Researcher: The surface this nanobody covers on its target, a DUF1871 family protein from Pseudomonadota, is a mix of helix and loop, with hydrophobic side chains among acidic ones. Residues are numbered sequentially along each chain, not by an antibody scheme.

The target is: MNSSTNALEIEVHKILLQEWDPIGIQSIPEAQNEYDSYVLGICKMLGEGLATEKLYEHLRWIESEHMGLDGDEHHTGHVAKKLANLLK

The starting nanobody is: QVQLVESGGGLVQAGGSLRLSCAASGIPLILLKMAWYRQDPGKQRALVARINPKGKAEYDDSVKGRFTISRDNAKNTVHLQMNSLKPEDTAVYYCNAFRFATYRNYWGQGTQVTVSS

Predicted starting complex, target first:
Amino acid sequence: MNSSTNALEIEVHKILLQEWDPIGIQSIPEAQNEYDSYVLGICKMLGEGLATEKLYEHLRWIESEHMGLDGDEHHTGHVAKKLANLLK
Amino acid sequence: QVQLVESGGGLVQAGGSLRLSCAASGIPLILLKMAWYRQDPGKQRALVARINPKGKAEYDDSVKGRFTISRDNAKNTVHLQMNSLKPEDTAVYYCNAFRFATYRNYWGQGTQVTVSS
């Protein structure tokens, strides 16, 4: 159903920008869509029921390999748990 | 439209210093991973230094201790401070930006650095 998929995408987008935000861009008006490319992949992972640790590993890969950041393991762990709880 | 403009290249004697600058326009610098590459005639561009949005720098082994990359997000500029220059450092230096959201690379026109012995 398109509305439930859209609702999940909205909540994932919100968490990525407002909670995850590894670059620190949430307050920059022209940057609000910078994490959009990750939303659908994460929604697919949630829909497939992947373990929270797989979500964590995915976010850490983006931070370290794609963005080149050291990151914050505890914070990213919290974000992964929050994402995993969206369908529970 | 993202544009990168390098400046600060030139001719310098061995042992001297140069400071390269890269001015970015069309996007806040914080959205970019910034780097300096060099190109020798007939060769592929090689990474010299890279700096992430948080200011962490990485260097090619040949320039560690001599070159410093830095970023100024407020001025939307990246710099390469090149100290203790050697003739082997002679090359065209390019500013590179990688935009995380689009996976696109942007390049400046290059600036020539020539180190005489």

Modeller: All the structures and binding effects here are computed rather than measured, so they may be mistaken. Each mutant is compared with the template, the best design up to that point.

Researcher: What does F100V do in the nanobody's CDR3?

Modeller: It is predicted to impair binding. Phe100 rests against the target's Ile23, His66 and Met67, and its backbone hydrogen-bonds to His66. The mutant has no reliable docked position, perhaps because valine is too short to fill that hydrophobic space.

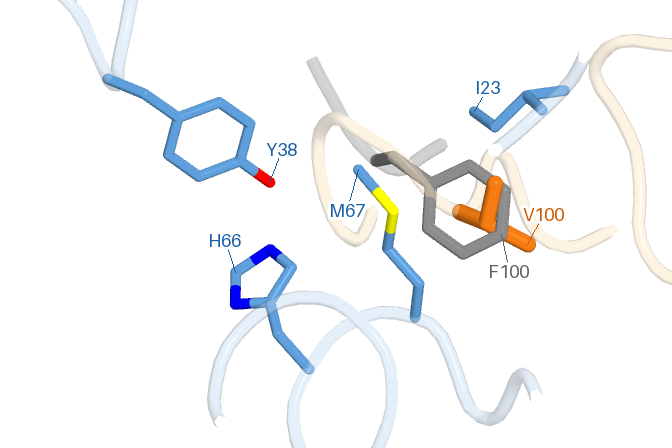
F100V beside the target's Ile23, Tyr38, His66 and Met67, with the old side chain gray, the new one orange and target residues blue. In every panel, a dashed line is a polar contact in that particular model; the text counts only contacts that most of the models share.

Researcher: And L32F in CDR1 together with N52G in CDR2?

Modeller: The pair comes out ahead in the prediction and becomes the template. Neither leucine nor phenylalanine at 32 touches the target consistently. Asn52 hydrogen-bonds to the target's Gly68 backbone and meets Leu69, whereas glycine only grazes Met67 and Gly68. Meanwhile, the binder's Lys33 and Lys54 gain hydrogen bonds to the backbones of the target's Glu65 and Pro22, respectively, and its Pro53 reaches Leu69. Glycine may let the loops settle closer, but neither substitution can be credited alone.

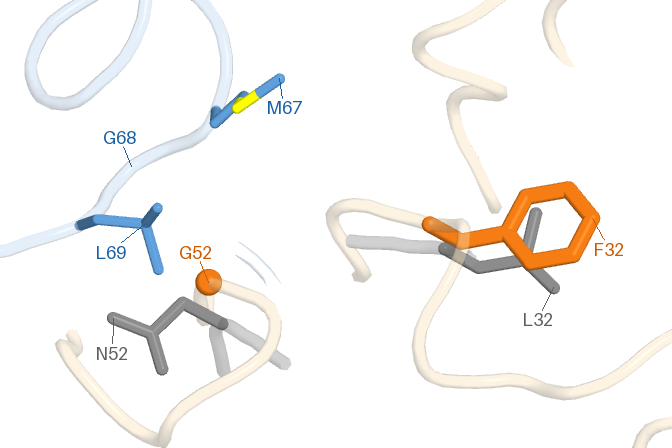
N52G and L32F, with the target's Met67, Gly68 and Leu69.

Researcher: What about F98Y in CDR3?

Modeller: Predicted binding is essentially unchanged, so the template stays. Both rings lie against the target's His66, and tyrosine adds a hydrogen bond to it. The binder's Tyr103 also gains contact and a hydrogen bond with the target's Ser37, while its Lys56 loses touch with Gly68. New hydrogen bonds may only repay the cost of displacing water.

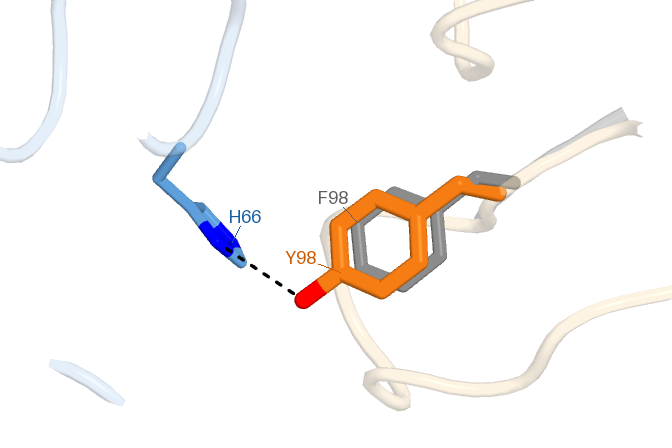
F98Y with the target's His66.

Researcher: How does L31A in CDR1 fare?

Modeller: It underperforms in silico. The binder's Leu31 spans the target's Ala31 and Glu34, but alanine reaches only Glu34. The shorter side chain probably leaves some nonpolar surface uncovered.

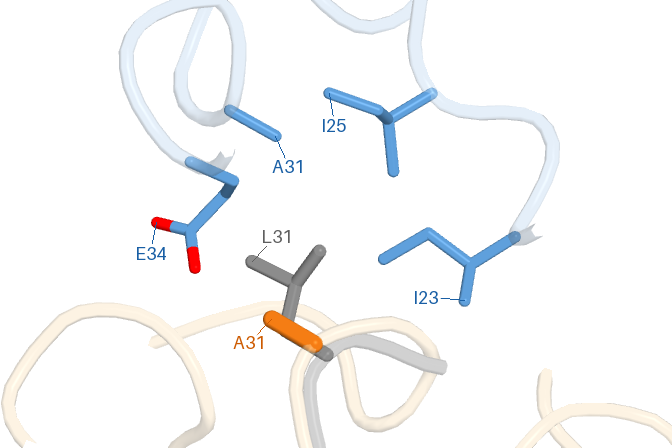
L31A near the target's Ile23, Ile25, Ala31 and Glu34.

Researcher: Suppose I30L in CDR1 is combined with R99Y in CDR3.

Modeller: That is predicted to destabilize the complex severely. In the template, Ile30 sits against the target's Ile23, and Arg99 forms a salt bridge with the target's Glu34. The mutant cannot be placed with confidence. Tyrosine lacks the charge for that bridge and leucine branches differently from isoleucine, so either could contribute.

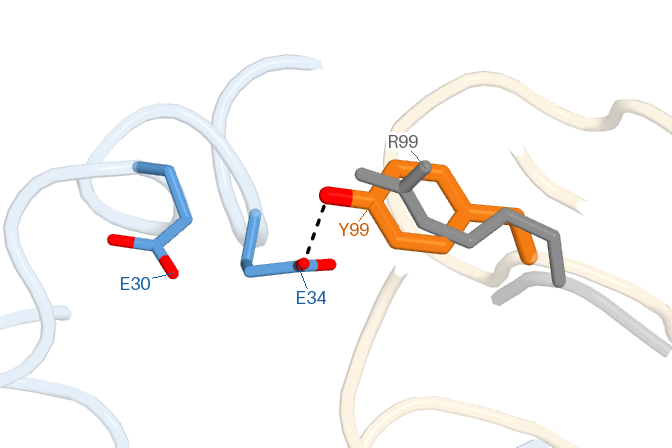
R99Y with the target's Glu30 and Glu34.

Researcher: What happens with P28I in CDR1?

Modeller: This substitution is predicted to improve binding, and the mutant takes over as template. Proline and isoleucine both lean on the target's Glu30, so the contacts do not explain the gain. Isoleucine might cover the nonpolar stem of the glutamate better, or relax the loop's backbone.

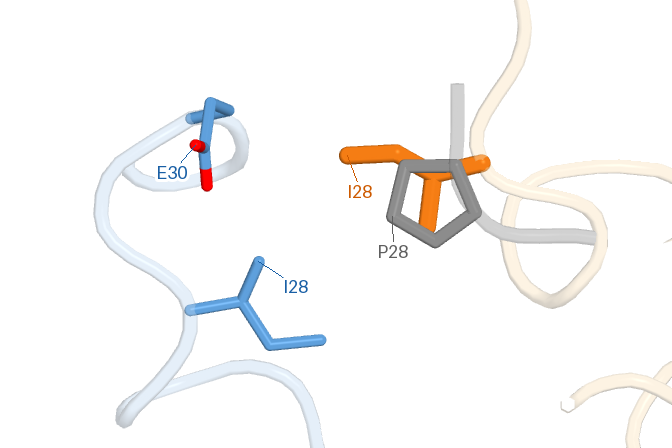
P28I with the target's Ile28 and Glu30.

Researcher: And R99L?

Modeller: It comes out behind in the prediction. Arginine's salt bridge to the target's Glu34 disappears, and leucine finds no lasting contact in exchange. This acidic spot seems to favor a long, positively charged partner.

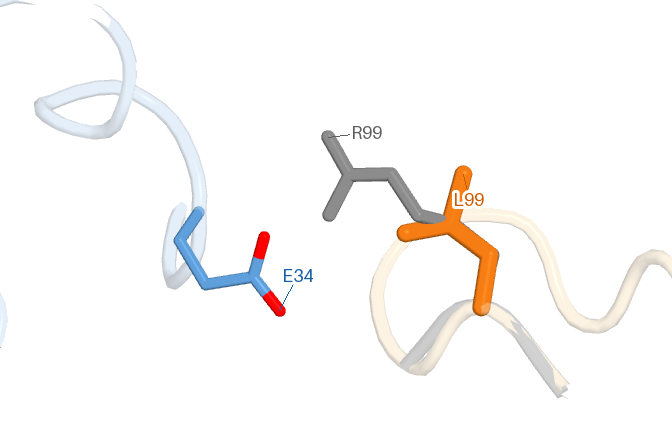
R99L with the target's Glu34.

Researcher: What does F100V do on the current template?

Modeller: Again it is predicted to impair binding, though this time it has a defined pose. Valine keeps the backbone hydrogen bond to the target's His66 and touches Met67, but gives up phenylalanine's packing against Ile23 and His66. The binder's Lys33 loses its hydrogen bond to the target's Glu65 backbone. New contacts, from Lys33 to Met67 and between the Ile28 residues of the two chains, apparently do not compensate.

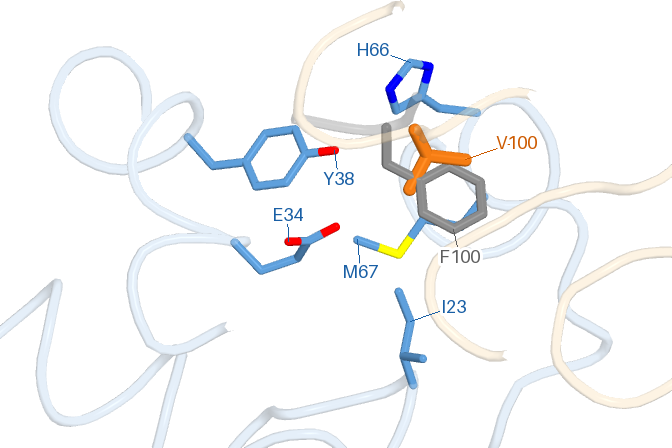
F100V among the target's Ile23, Glu34, Tyr38, His66 and Met67.

Researcher: And F98Y on this template?

Modeller: It comes out about level in the prediction and is not adopted. Tyrosine again keeps the ring against the target's His66 and adds a hydrogen bond, which suggests that the ring's packing matters more than the hydroxyl.

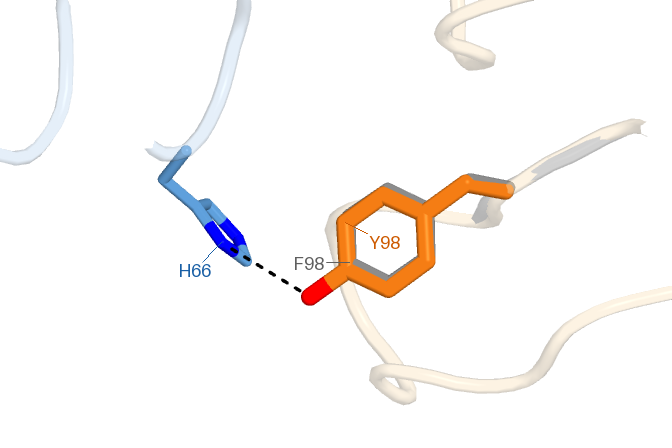
F98Y beside the target's His66.

Researcher: What is the effect of G52V?

Modeller: The mutant underperforms badly in silico. Gly52 just brushes the target's Met67 and Gly68, and with valine no trustworthy pose emerges. A branched side chain may crowd that loop or distort CDR2.

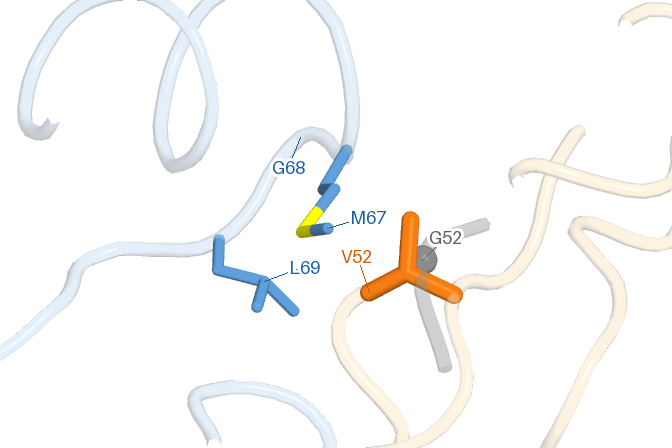
G52V with the target's Met67, Gly68 and Leu69.

Researcher: How about I28L with I30Q, both in CDR1?

Modeller: Together they fall far behind in the prediction. The template's Ile28 meets the target's Glu30 and its Ile30 meets Ile23, while the mutant has no dependable placement. Polar glutamine is plausibly a poor partner for Ile23, but its effect cannot be separated from that of leucine.

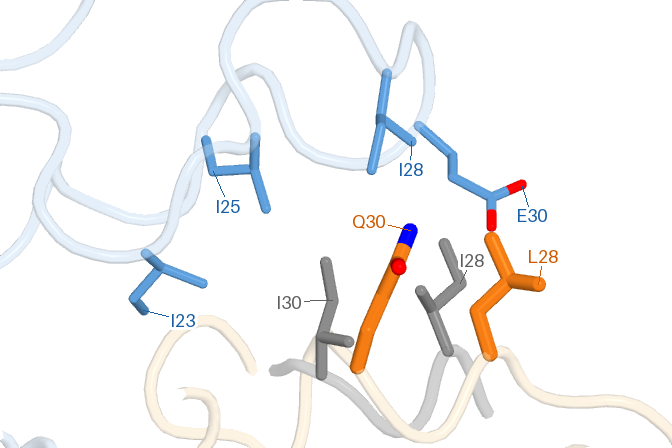
I30Q and I28L, with the target's Ile23, Ile25, Ile28 and Glu30.

Researcher: What of G52F with R99N?

Modeller: This combination is predicted to impair binding greatly. Phenylalanine presses on the target's Met67 and Gly68, which glycine hardly touches, and asparagine replaces the salt bridge to Glu34 with a neutral hydrogen bond. The binder's Ile30 loses the target's Ile23, and its Lys33 loses hydrogen bonds to the Glu65 and His66 backbones. The ring may prop the surfaces apart, although the lost charge could matter too.

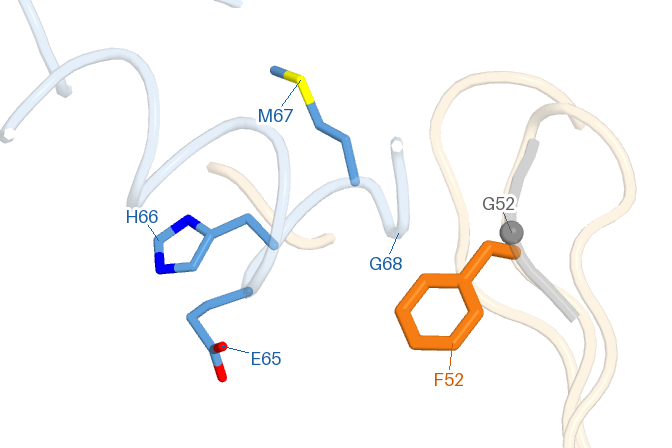
G52F with the target's Glu65, His66, Met67 and Gly68.

Researcher: And P53L in CDR2?

Modeller: It is predicted to destabilize the complex sharply. Pro53 nestles against the target's Leu69, whereas the leucine mutant yields no convincing pose. Since leucine is also hydrophobic, proline's compact shape or its restraint on the backbone is probably what counts.

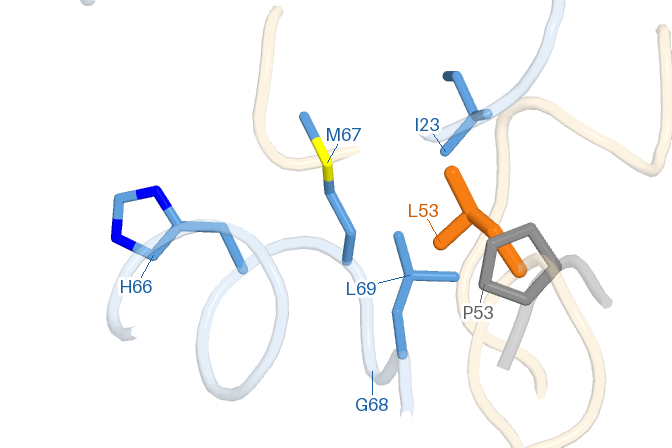
P53L near the target's Ile23, His66, Met67, Gly68 and Leu69.

Researcher: What about I28N with P53D?

Modeller: That mutant underperforms by a wide margin in silico. Nonpolar residues that contact the target's Glu30 and Leu69 both turn polar, and the docking becomes uncertain. Losing proline may be enough, as P53L suggests, and aspartate brings negative charge to an acidic surface. Asparagine's share is unknown.

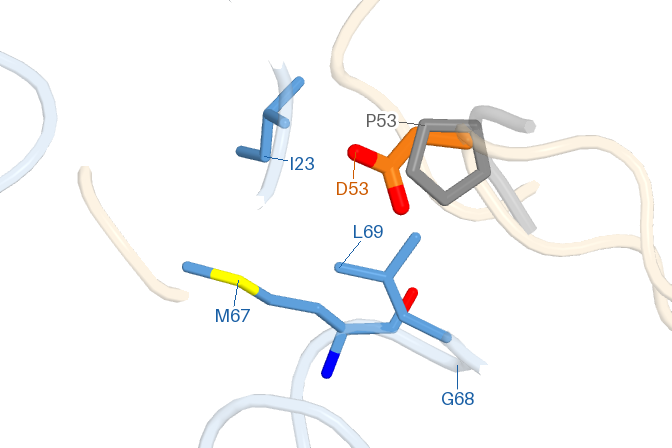
P53D, laid onto the template's pose, with the target's Ile23, Met67, Gly68 and Leu69.

Researcher: How does G52K do?

Modeller: It comes out far behind in the prediction. Glycine's light touch on the target's Met67 and Gly68 gives way to no credible pose, even though lysine's charge might seem to suit the target's nearby Asp70. As with valine, limited room or a need for glycine's flexibility could be responsible.

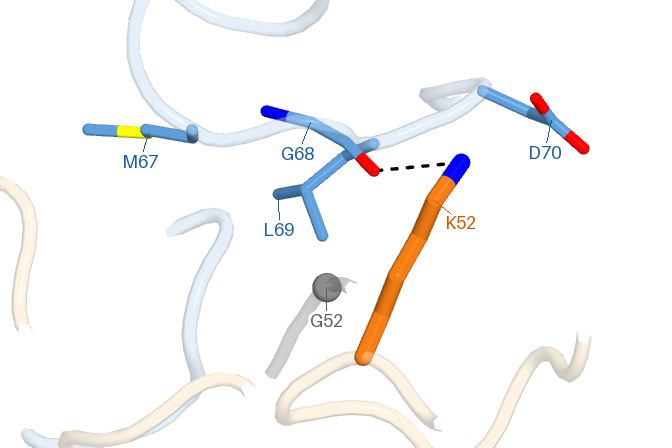
G52K with the target's Met67, Gly68, Leu69 and Asp70.

Researcher: And F100L?

Modeller: It outperforms the template in silico and replaces it. Leucine gives up phenylalanine's contact with the target's Ile23 but keeps the packing against His66 and Met67 and the backbone hydrogen bond to His66. The binder's Lys33 also gains contact with Met67. Valine loses Ile23 as well, so leucine's advantage over it may lie in being long enough to stay against His66.

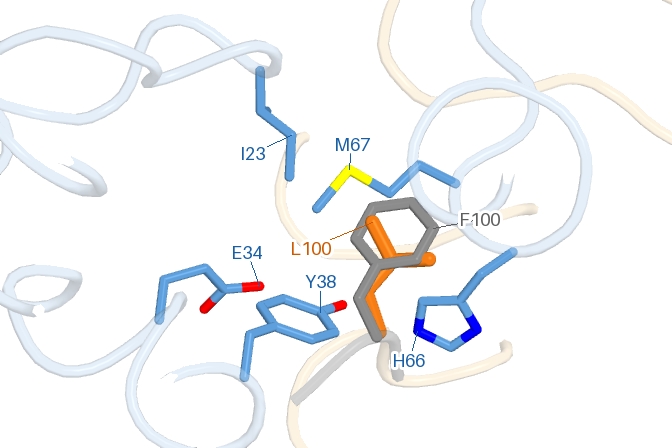
F100L among the target's Ile23, Glu34, Tyr38, His66 and Met67.

Researcher: Which design is best overall?

Modeller: That last mutant, which carries P28I, L32F, N52G and F100L. It comes out far ahead of the starting nanobody in the prediction, with a confidently modelled interface.

Its sequence is: QVQLVESGGGLVQAGGSLRLSCAASGIILILFKMAWYRQDPGKQRALVARIGPKGKAEYDDSVKGRFTISRDNAKNTVHLQMNSLKPEDTAVYYCNAFRLATYRNYWGQGTQVTVSS

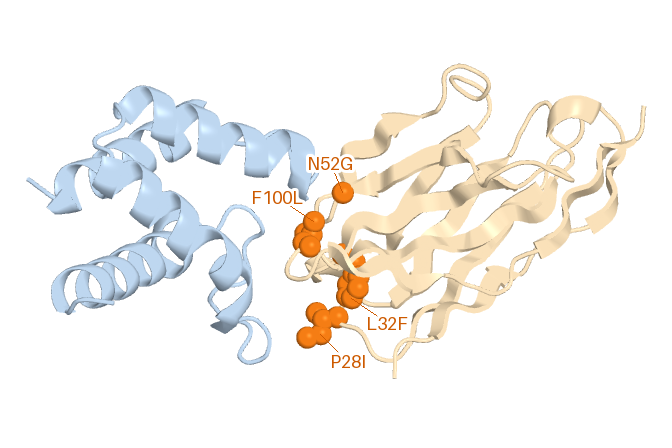
The whole final complex, with the target pale blue, the binder pale orange and the side chains that differ from the start as orange spheres.

Researcher: So what does this target want from a binder?

Modeller: The predictions favor close nonpolar packing supported by positive charges. At the target's His66 and Met67, they prefer leucine at binder position 100 to phenylalanine, and phenylalanine to valine. Either phenylalanine or tyrosine serves at 98, and the binder's Lys33 and Tyr103 also contact His66.

In CDR1, they favor isoleucine over proline at 28, against the target's Glu30, and leucine over alanine at 31, against its Ala31 and Glu34. The binder's Ile30 covers the target's Ile23, though it is never varied alone. In CDR2, they favor Gly52 and Pro53, with the proline against the target's Ile23 and Leu69. The binder's Arg99 pairs with the target's Glu34 and its Lys56 with Asp70, while its Lys54 hydrogen-bonds to the Pro22 backbone. Those lysines are untested.

The predictions argue against adding bulk at 52, replacing Pro53, shortening the side chain at 31, dropping to valine at 100 or removing the positive charge at 99.